Target, a bacterial 6-carboxy-5,6,7,8-tetrahydropterin synthase: MPYELKIETAFAAAHNLLNYCGQCENLHGHNWKIEIYVQGSELDKSGMLIDFKILKDHTNTILDVLDHTYLNELPIFTDKSPSSELIAEYIFIELEKMLSELPVQVKKIVAWESEKAAASFFR

Starting minibinder, 66 residues: GMKVLRSRKGEKSLFIHGYDKNGEEFWMLILKQGKLYPVVLWDKDNNILVEATFTFKELIEFLESL

Predicted complex (target, then binder):
Amino acid sequence: MPYELKIETAFAAAHNLLNYCGQCENLHGHNWKIEIYVQGSELDKSGMLIDFKILKDHTNTILDVLDHTYLNELPIFTDKSPSSELIAEYIFIELEKMLSELPVQVKKIVAWESEKAAASFFR
Amino acid sequence: GMKVLRSRKGEKSLFIHGYDKNGEEFWMLILKQGKLYPVVLWDKDNNILVEATFTFKELIEFLESL
Repeated sequence: MPYELKIETAFAAAHNLLNYCGQCENLHGHNWKIEIYVQGSELDKSGMLIDFKILKDHTNTILDVLDHTYLNELPIFTDKSPSSELIAEYIFIELEKMLSELPVQVKKIVAWESEKAAASFFR
Repeated sequence: GMKVLRSRKGEKSLFIHGYDKNGEEFWMLILKQGKLYPVVLWDKDNNILVEATFTFKELIEFLESL
């Protein structure tokens, strides 16, 4: 009987995507909205899967690496196009590490680059 | 003129956090791409106020306007 929690947060950054010829596209800034889904079946003695404040704090620690940066220069995106897909994947993997000792699993990360376009990463 | 609180320099990038002449907080990324300077400017609410590519002369004029 799994429980699921969702939080939303955001970060602002800029990137260039590489075209098929290896040329950088124009620089684009975004305010990415990030949706985080976690799940599990074990509640603590207060009836919580995980405290929302703790989940938000862990998530924001990850996003601080990305926020107000030029993503292409971050070591995590060396030789990669820092797409919304790769951003979602990065956040997922880092949050998994931070939650590894708790009875909670990261289910899905959704990165909205605009109001109408998002990429997701899940296992 | 602008007041710079903090700046961060990368290999081809300069990131500025500061206040403009009207006291409004901003964040700005300036890249060097050959002879051109792509710029993104965000306000305190992360709205993008500027996304443009400048020549060096235009960049200097833009910075002086802040």

The site on the target includes strand residues Ala12 to Ala14, Leu27 to Asn31, Glu113 and Ser114, a loop from Asp67 to Tyr70, and helical residues Gln23 to Asn26, Asp64, Val65 and Glu73. The binder meets it with five strands and their loops.

All structures and outcomes here come from comparing computed models of the complex, not from measurement. Each design mutates the binder and is judged against the best design so far, initially the starting sequence.

## Design 1

What happens with Phe15Asn + Glu51Lys, in strands 2 and 5?

Result: The design comes out behind in the prediction and is dropped. Phe15 lies against target His68 and Thr69, which Asn15 only grazes. Glu51 hydrogen-bonds to target His28 and the Gly29 backbone, whereas Lys51 bonds to the Leu27 backbone. Either mutation could be responsible.

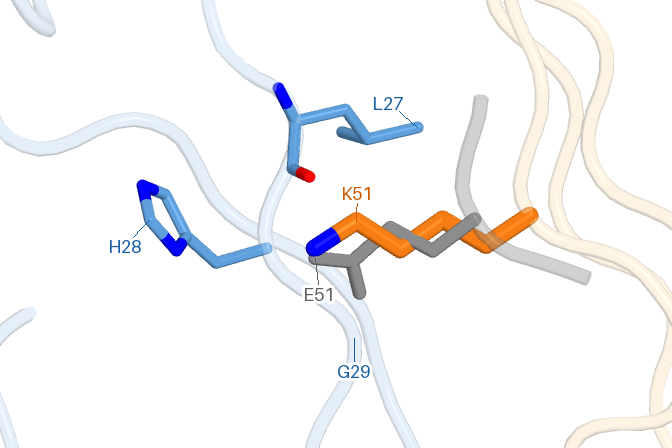
Glu51Lys near target Leu27, His28 and Gly29, with the old side chain gray, the new one orange and the target blue. In every panel, a dashed line is a polar contact in that particular model; the text follows the consensus of the predictions, so the two can differ.

## Design 2

How does Arg8Asn + Val40Leu, in strands 1 and 4, fare?

Result: Computed binding goes down. Arg8 hydrogen-bonds to the backbone of target His68, but the shorter Asn8 makes no lasting contact. Leu40 adds target Ala14 to valine's partners, Leu27 and Gly29. The two effects cannot be separated.

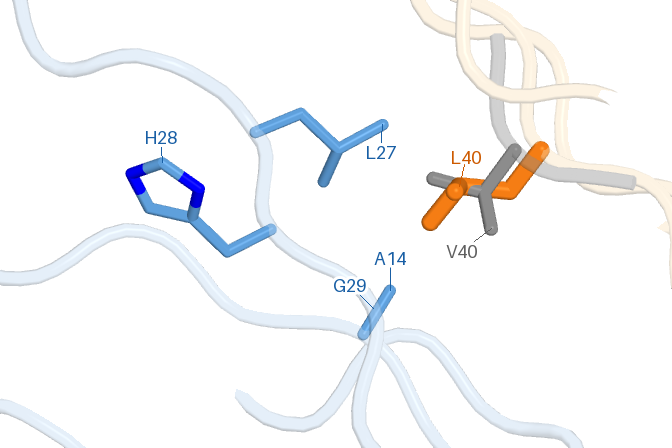
Val40Leu beside target Ala14, Leu27, His28 and Gly29.

## Design 3

What does the loop mutation Asn46Tyr do?

Result: It is predicted to destabilize the complex. The ring covers more of the target, adding Phe11, but asparagine's hydrogen bond to target His68 disappears, as does that from binder Glu51 to target His28. The extra surface apparently fails to repay those bonds.

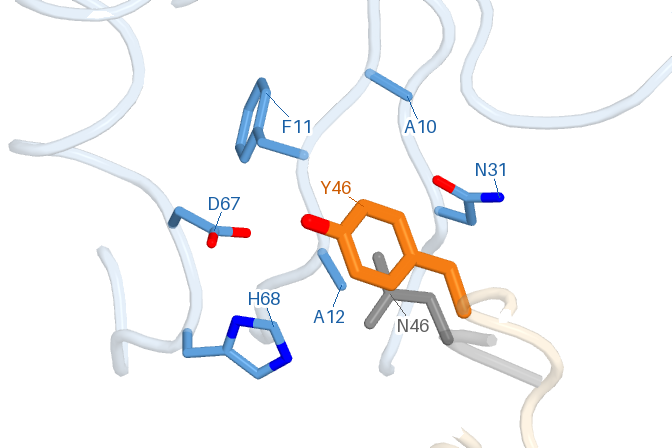
Asn46Tyr with target Phe11, Ala12, Asn31 and His68.

## Design 4

What follows from Phe15Ser in strand 2?

Result: The design comes out ahead in the prediction and becomes the best so far. Serine gives up the ring's contacts and merely brushes target His68, while binder Leu29 trades target Leu27 for Thr69. The smaller residue may let its neighbors settle differently, but the contacts do not clearly explain the gain.

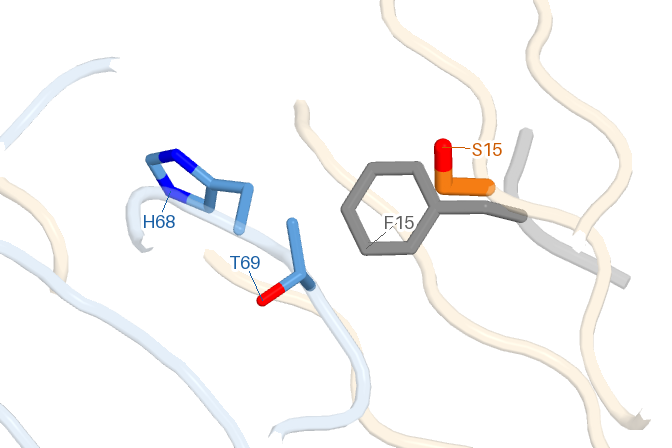
Phe15Ser opposite target His68 and Thr69.

## Design 5

How does Leu29Met, in strand 3, compare?

Result: Computed binding goes down. Both side chains rest against target Thr69 and Tyr70, and Tyr70 swaps binder Lys12 for Ser13 as a partner. With so little changed, methionine's greater flexibility is only a possible explanation.

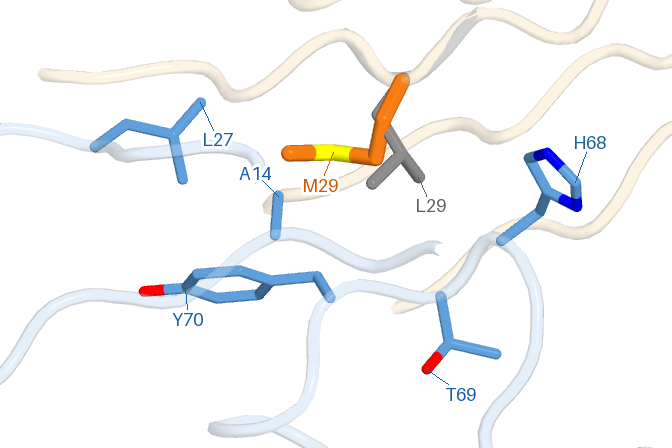
Leu29Met near target Leu27, Thr69 and Tyr70.

## Design 6

What does Glu51Lys do now that the binder has Ser15?

Result: It is predicted to stabilize the complex greatly, making this the best design so far. Lys51 retains a hydrogen bond to target His28, gives up the one to Gly29, and lies along Glu25, where a positive charge plausibly suits better than a negative one.

Elsewhere, binder Arg6 forms a salt bridge with target Asp67 and binder Arg8 bonds to the target's Asp64 backbone, while binder Trp27, Leu29 and Pro38 lose some packing. Design 1 has the same lysine, so its effect seems to depend on position 15.

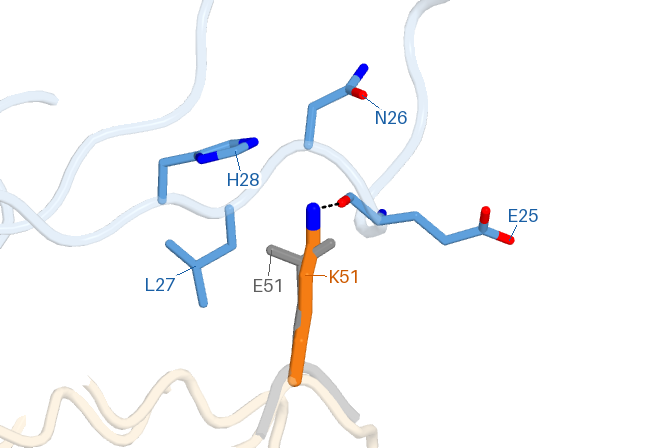
Glu51Lys near target Glu25 and His28, with the old binder laid onto the new pose.

## Design 7

What comes of the loop mutations Asp43Glu + Ile48Ala?

Result: The design falls far behind in the prediction. Asp43 and Ile48 only skim target Asn31 and Gly29, respectively, and their replacements make no steady contact. The salt bridge from binder Arg6 to target Asp67 also vanishes, so one or both positions may help set how the binder sits.

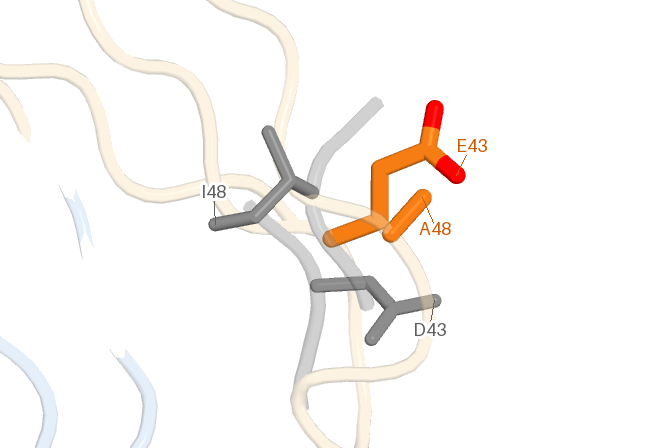
Ile48Ala and Asp43Glu, with the old binder laid onto the new pose and no target residue close enough to draw.

## Design 8

What is the effect of Leu31His in strand 3?

Result: Computed binding drops sharply. Leu31 nestles against target Leu27 and Tyr70, whereas with histidine the model cannot place the binder reliably. A polar ring probably suits this hydrophobic patch poorly.

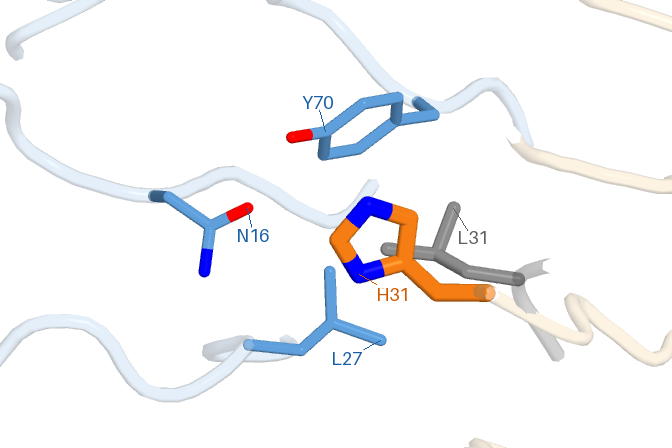
Leu31His beside target Asn16, Leu27 and Tyr70.

## Design 9

Where does Ser7Thr, in strand 1, lead?

Result: It is predicted to destabilize the complex severely. Neither residue has a lasting target contact, yet the binder shifts: Arg6 loses target Asp67, and both Arg6 and Arg8 lose packing against target His68. Threonine's branch may disturb the strand between these arginines.

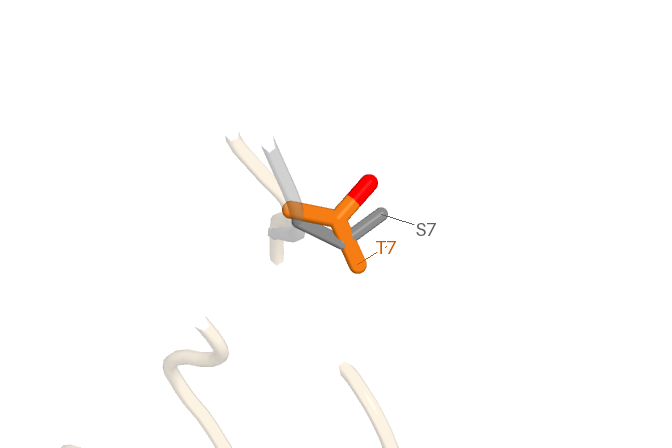
Ser7Thr, with the old binder laid onto the new pose and no target residue within drawing range.

## Design 10

How does the loop mutation Glu11Ile fare?

Result: The design comes out about level in the prediction and is not kept. Either residue hydrogen-bonds to target Glu73 through its backbone, which probably explains the tolerance. Binder Lys51 loses its bond to target His28 without evident cost.

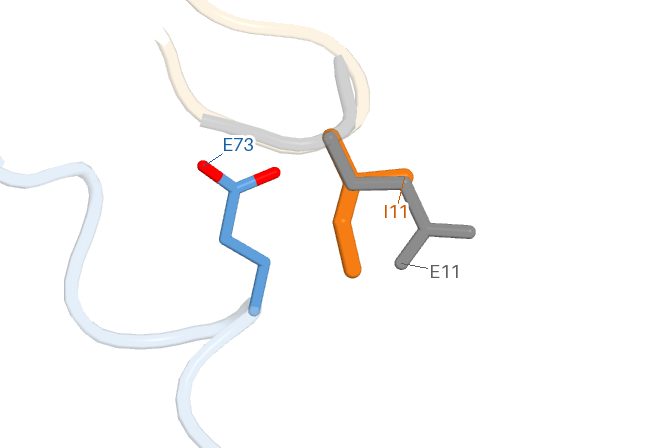
Glu11Ile next to target Glu73.

## Design 11

What does Trp42Asn do in strand 4?

Result: Computed binding goes down steeply, and the binder's placement becomes uncertain. Trp42 spreads over target Ala13, Ala14, Gly29 and His30 and hydrogen-bonds to Asn31. Alanine and glycine leave room for a broad ring, which asparagine is presumably too small to replace.

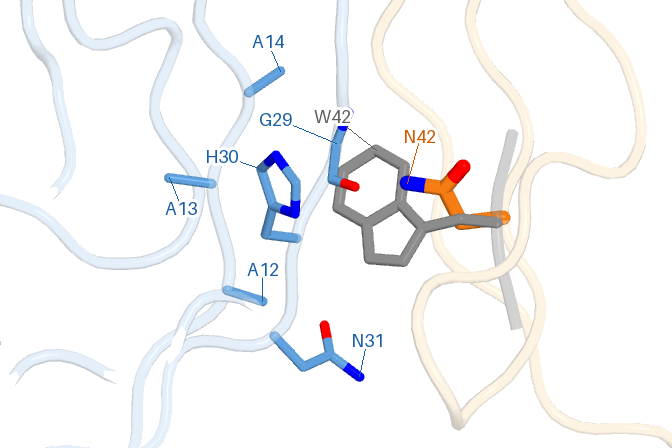
Trp42Asn near target Ala13, Ala14, Gly29, His30 and Asn31, with the variant laid onto the earlier pose.

## Design 12

What happens with Ser13Asp in strand 2?

Result: The prediction puts this design behind. Ser13 hydrogen-bonds to target Glu73, while Asp13 only leans against target Tyr70. The backbone bonds from binder residues 11 and 12 to Glu73 go too, consistent with repulsion between the carboxylates.

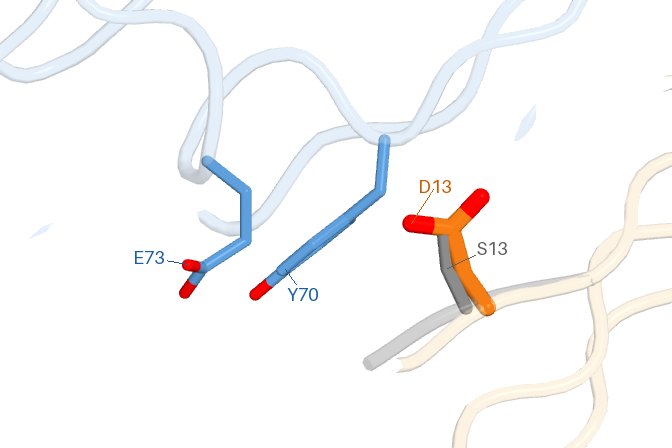
Ser13Asp with target Tyr70 and Glu73.

## Design 13

How does Glu11Ile + Ser15Phe, in a loop and strand 2, compare?

Result: Computed binding goes up, and both mutations enter the best design so far. Ile11 preserves the backbone bond to target Glu73. Where Ser15 touches target His68, Phe15 also reaches Ala12, Ala13 and Thr69, and binder His17 gains a hydrogen bond to His68.

Since Glu11Ile alone changes little, the gain likely involves the ring. Design 4 benefits from removing that same ring, so its value seems to depend on the surrounding interface.

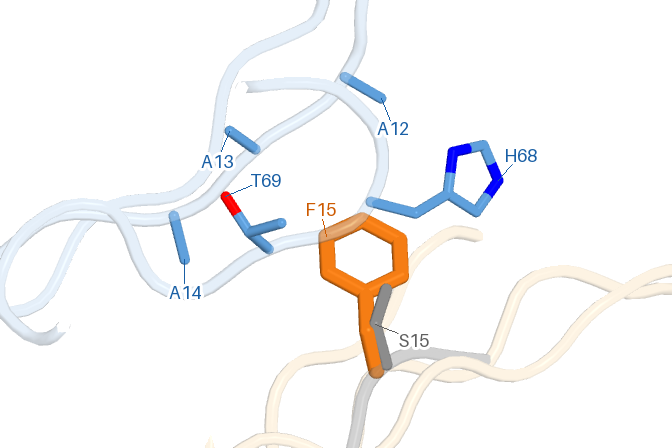
Ser15Phe among target Ala12, Ala13, His68 and Thr69.

## Design 14

What follows from His17Leu + Leu31Val, in strands 2 and 3?

Result: The pair is predicted to destabilize the complex greatly. Leu17 cannot make histidine's hydrogen bond to target His68 and hardly reaches it. The shorter Val31 keeps target Tyr70 but loses Leu27. Either loss, or both, could matter.

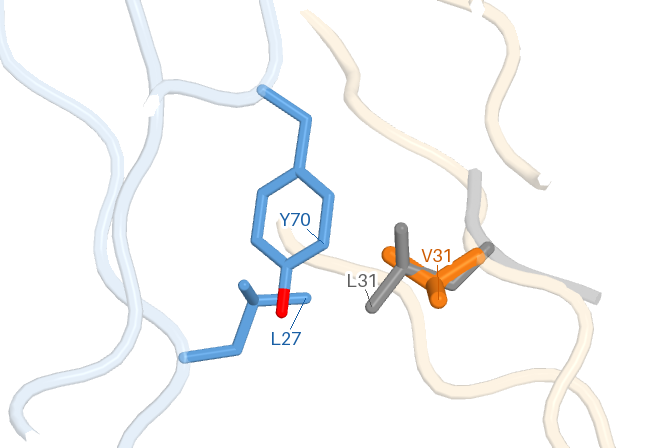
Leu31Val facing target Leu27 and Tyr70.

## Design 15

What does the loop mutation Ile48Gln do?

Result: Computed binding is essentially unchanged, and Ile48 stays. Glutamine turns a glancing contact with target Gly29 into a hydrogen bond to its backbone, but binder Lys51 loses its bond to the backbone of target Glu25. The changes may cancel.

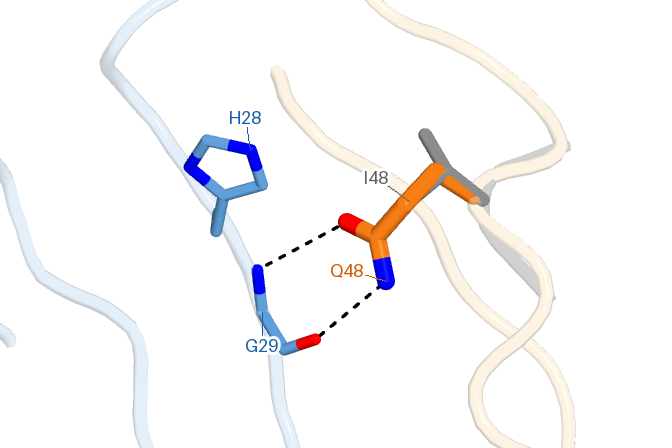
Ile48Gln near target His28 and Gly29.

## Design 16

What comes of Ile11Leu + Val40Leu, in a loop and strand 4?

Result: The design ends up behind in the prediction. Leu11 still bonds to target Glu73, and Leu40, like valine, touches target Leu27 and His28. Binder Lys51 moves its hydrogen bond from the target's Glu25 backbone to that of Leu27. Val40Leu also appears in design 2, but is never tested alone.

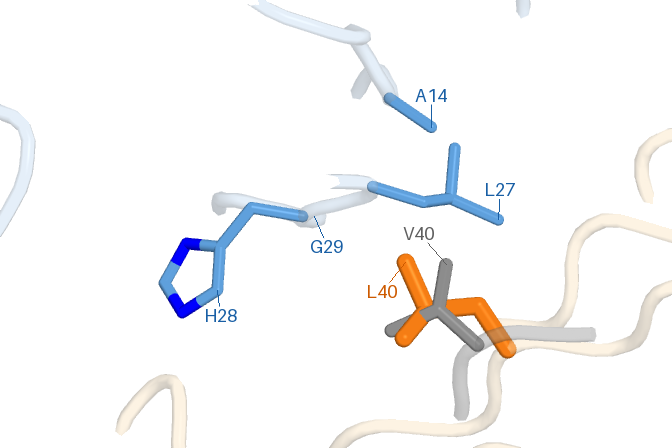
Val40Leu alongside target Ala14, Leu27, His28 and Gly29.

## Design 17

How does His17Thr + Asn46Trp, in strand 2 and a loop, fare?

Result: Computed binding falls a long way. Thr17 touches target His68 without histidine's hydrogen bond. Trp46 lies over target Gly29, His30 and Asn31 but lacks asparagine's bonds to the Asn31 and Glu113 backbones. Both mutations sacrifice polar contacts, so neither can be singled out.

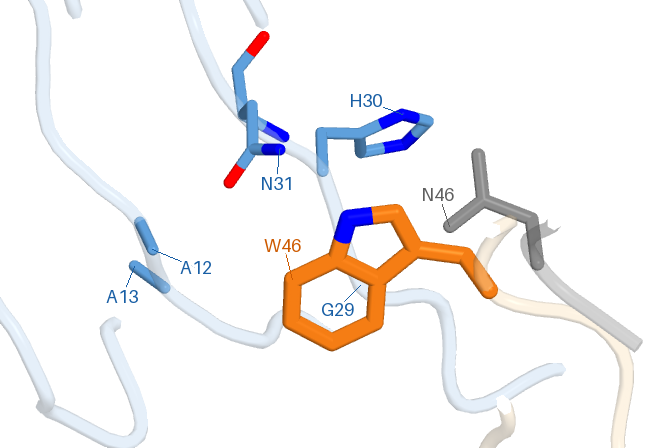
Asn46Trp by target Gly29, His30 and Asn31, with the old binder laid onto the new pose.

## The final design

Design 13 is the best overall, far ahead of the start in the prediction and with a confidently modelled interface. Its net mutations are Glu11Ile + Glu51Lys, since position 15 returns to phenylalanine.

Final sequence: GMKVLRSRKGIKSLFIHGYDKNGEEFWMLILKQGKLYPVVLWDKDNNILVKATFTFKELIEFLESL

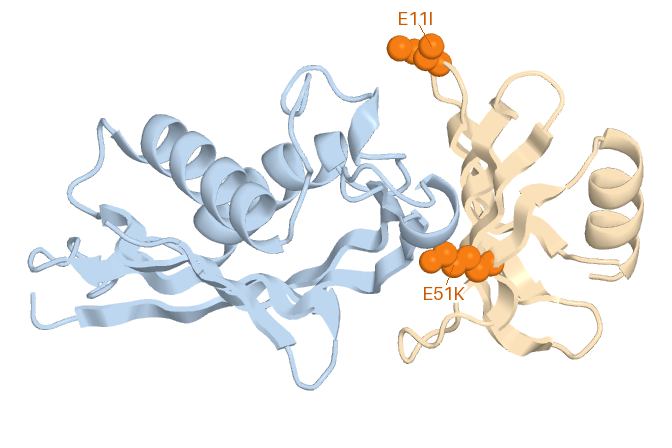
The final complex, with the target pale blue, the binder pale orange and side chains that differ from the start as orange spheres.

The predictions favor a broad aromatic ring at binder position 42, over the target's Ala13, Ala14 and Gly29, and leucine at 31, against target Leu27 and Tyr70. Leucine also beats methionine at 29. Around this core, they favor binder Lys51 beside target Glu25, Ser13 bonding to target Glu73, and Asn46 bonding to the target backbone. The best model holds the target's Asp67 to Thr69 stretch with binder Arg6, Arg8, His17 and Phe15, though the ring's benefit depends on context.

The predictions argue against a negative charge at binder position 13, histidine at 31, a small residue at 42, and bulky rings in place of the hydrogen bonds at 46. Position 11 tolerates glutamate or isoleucine, and 48 isoleucine or glutamine, but even a small change away from the target, such as Ser7Thr, can unsettle the modelled complex.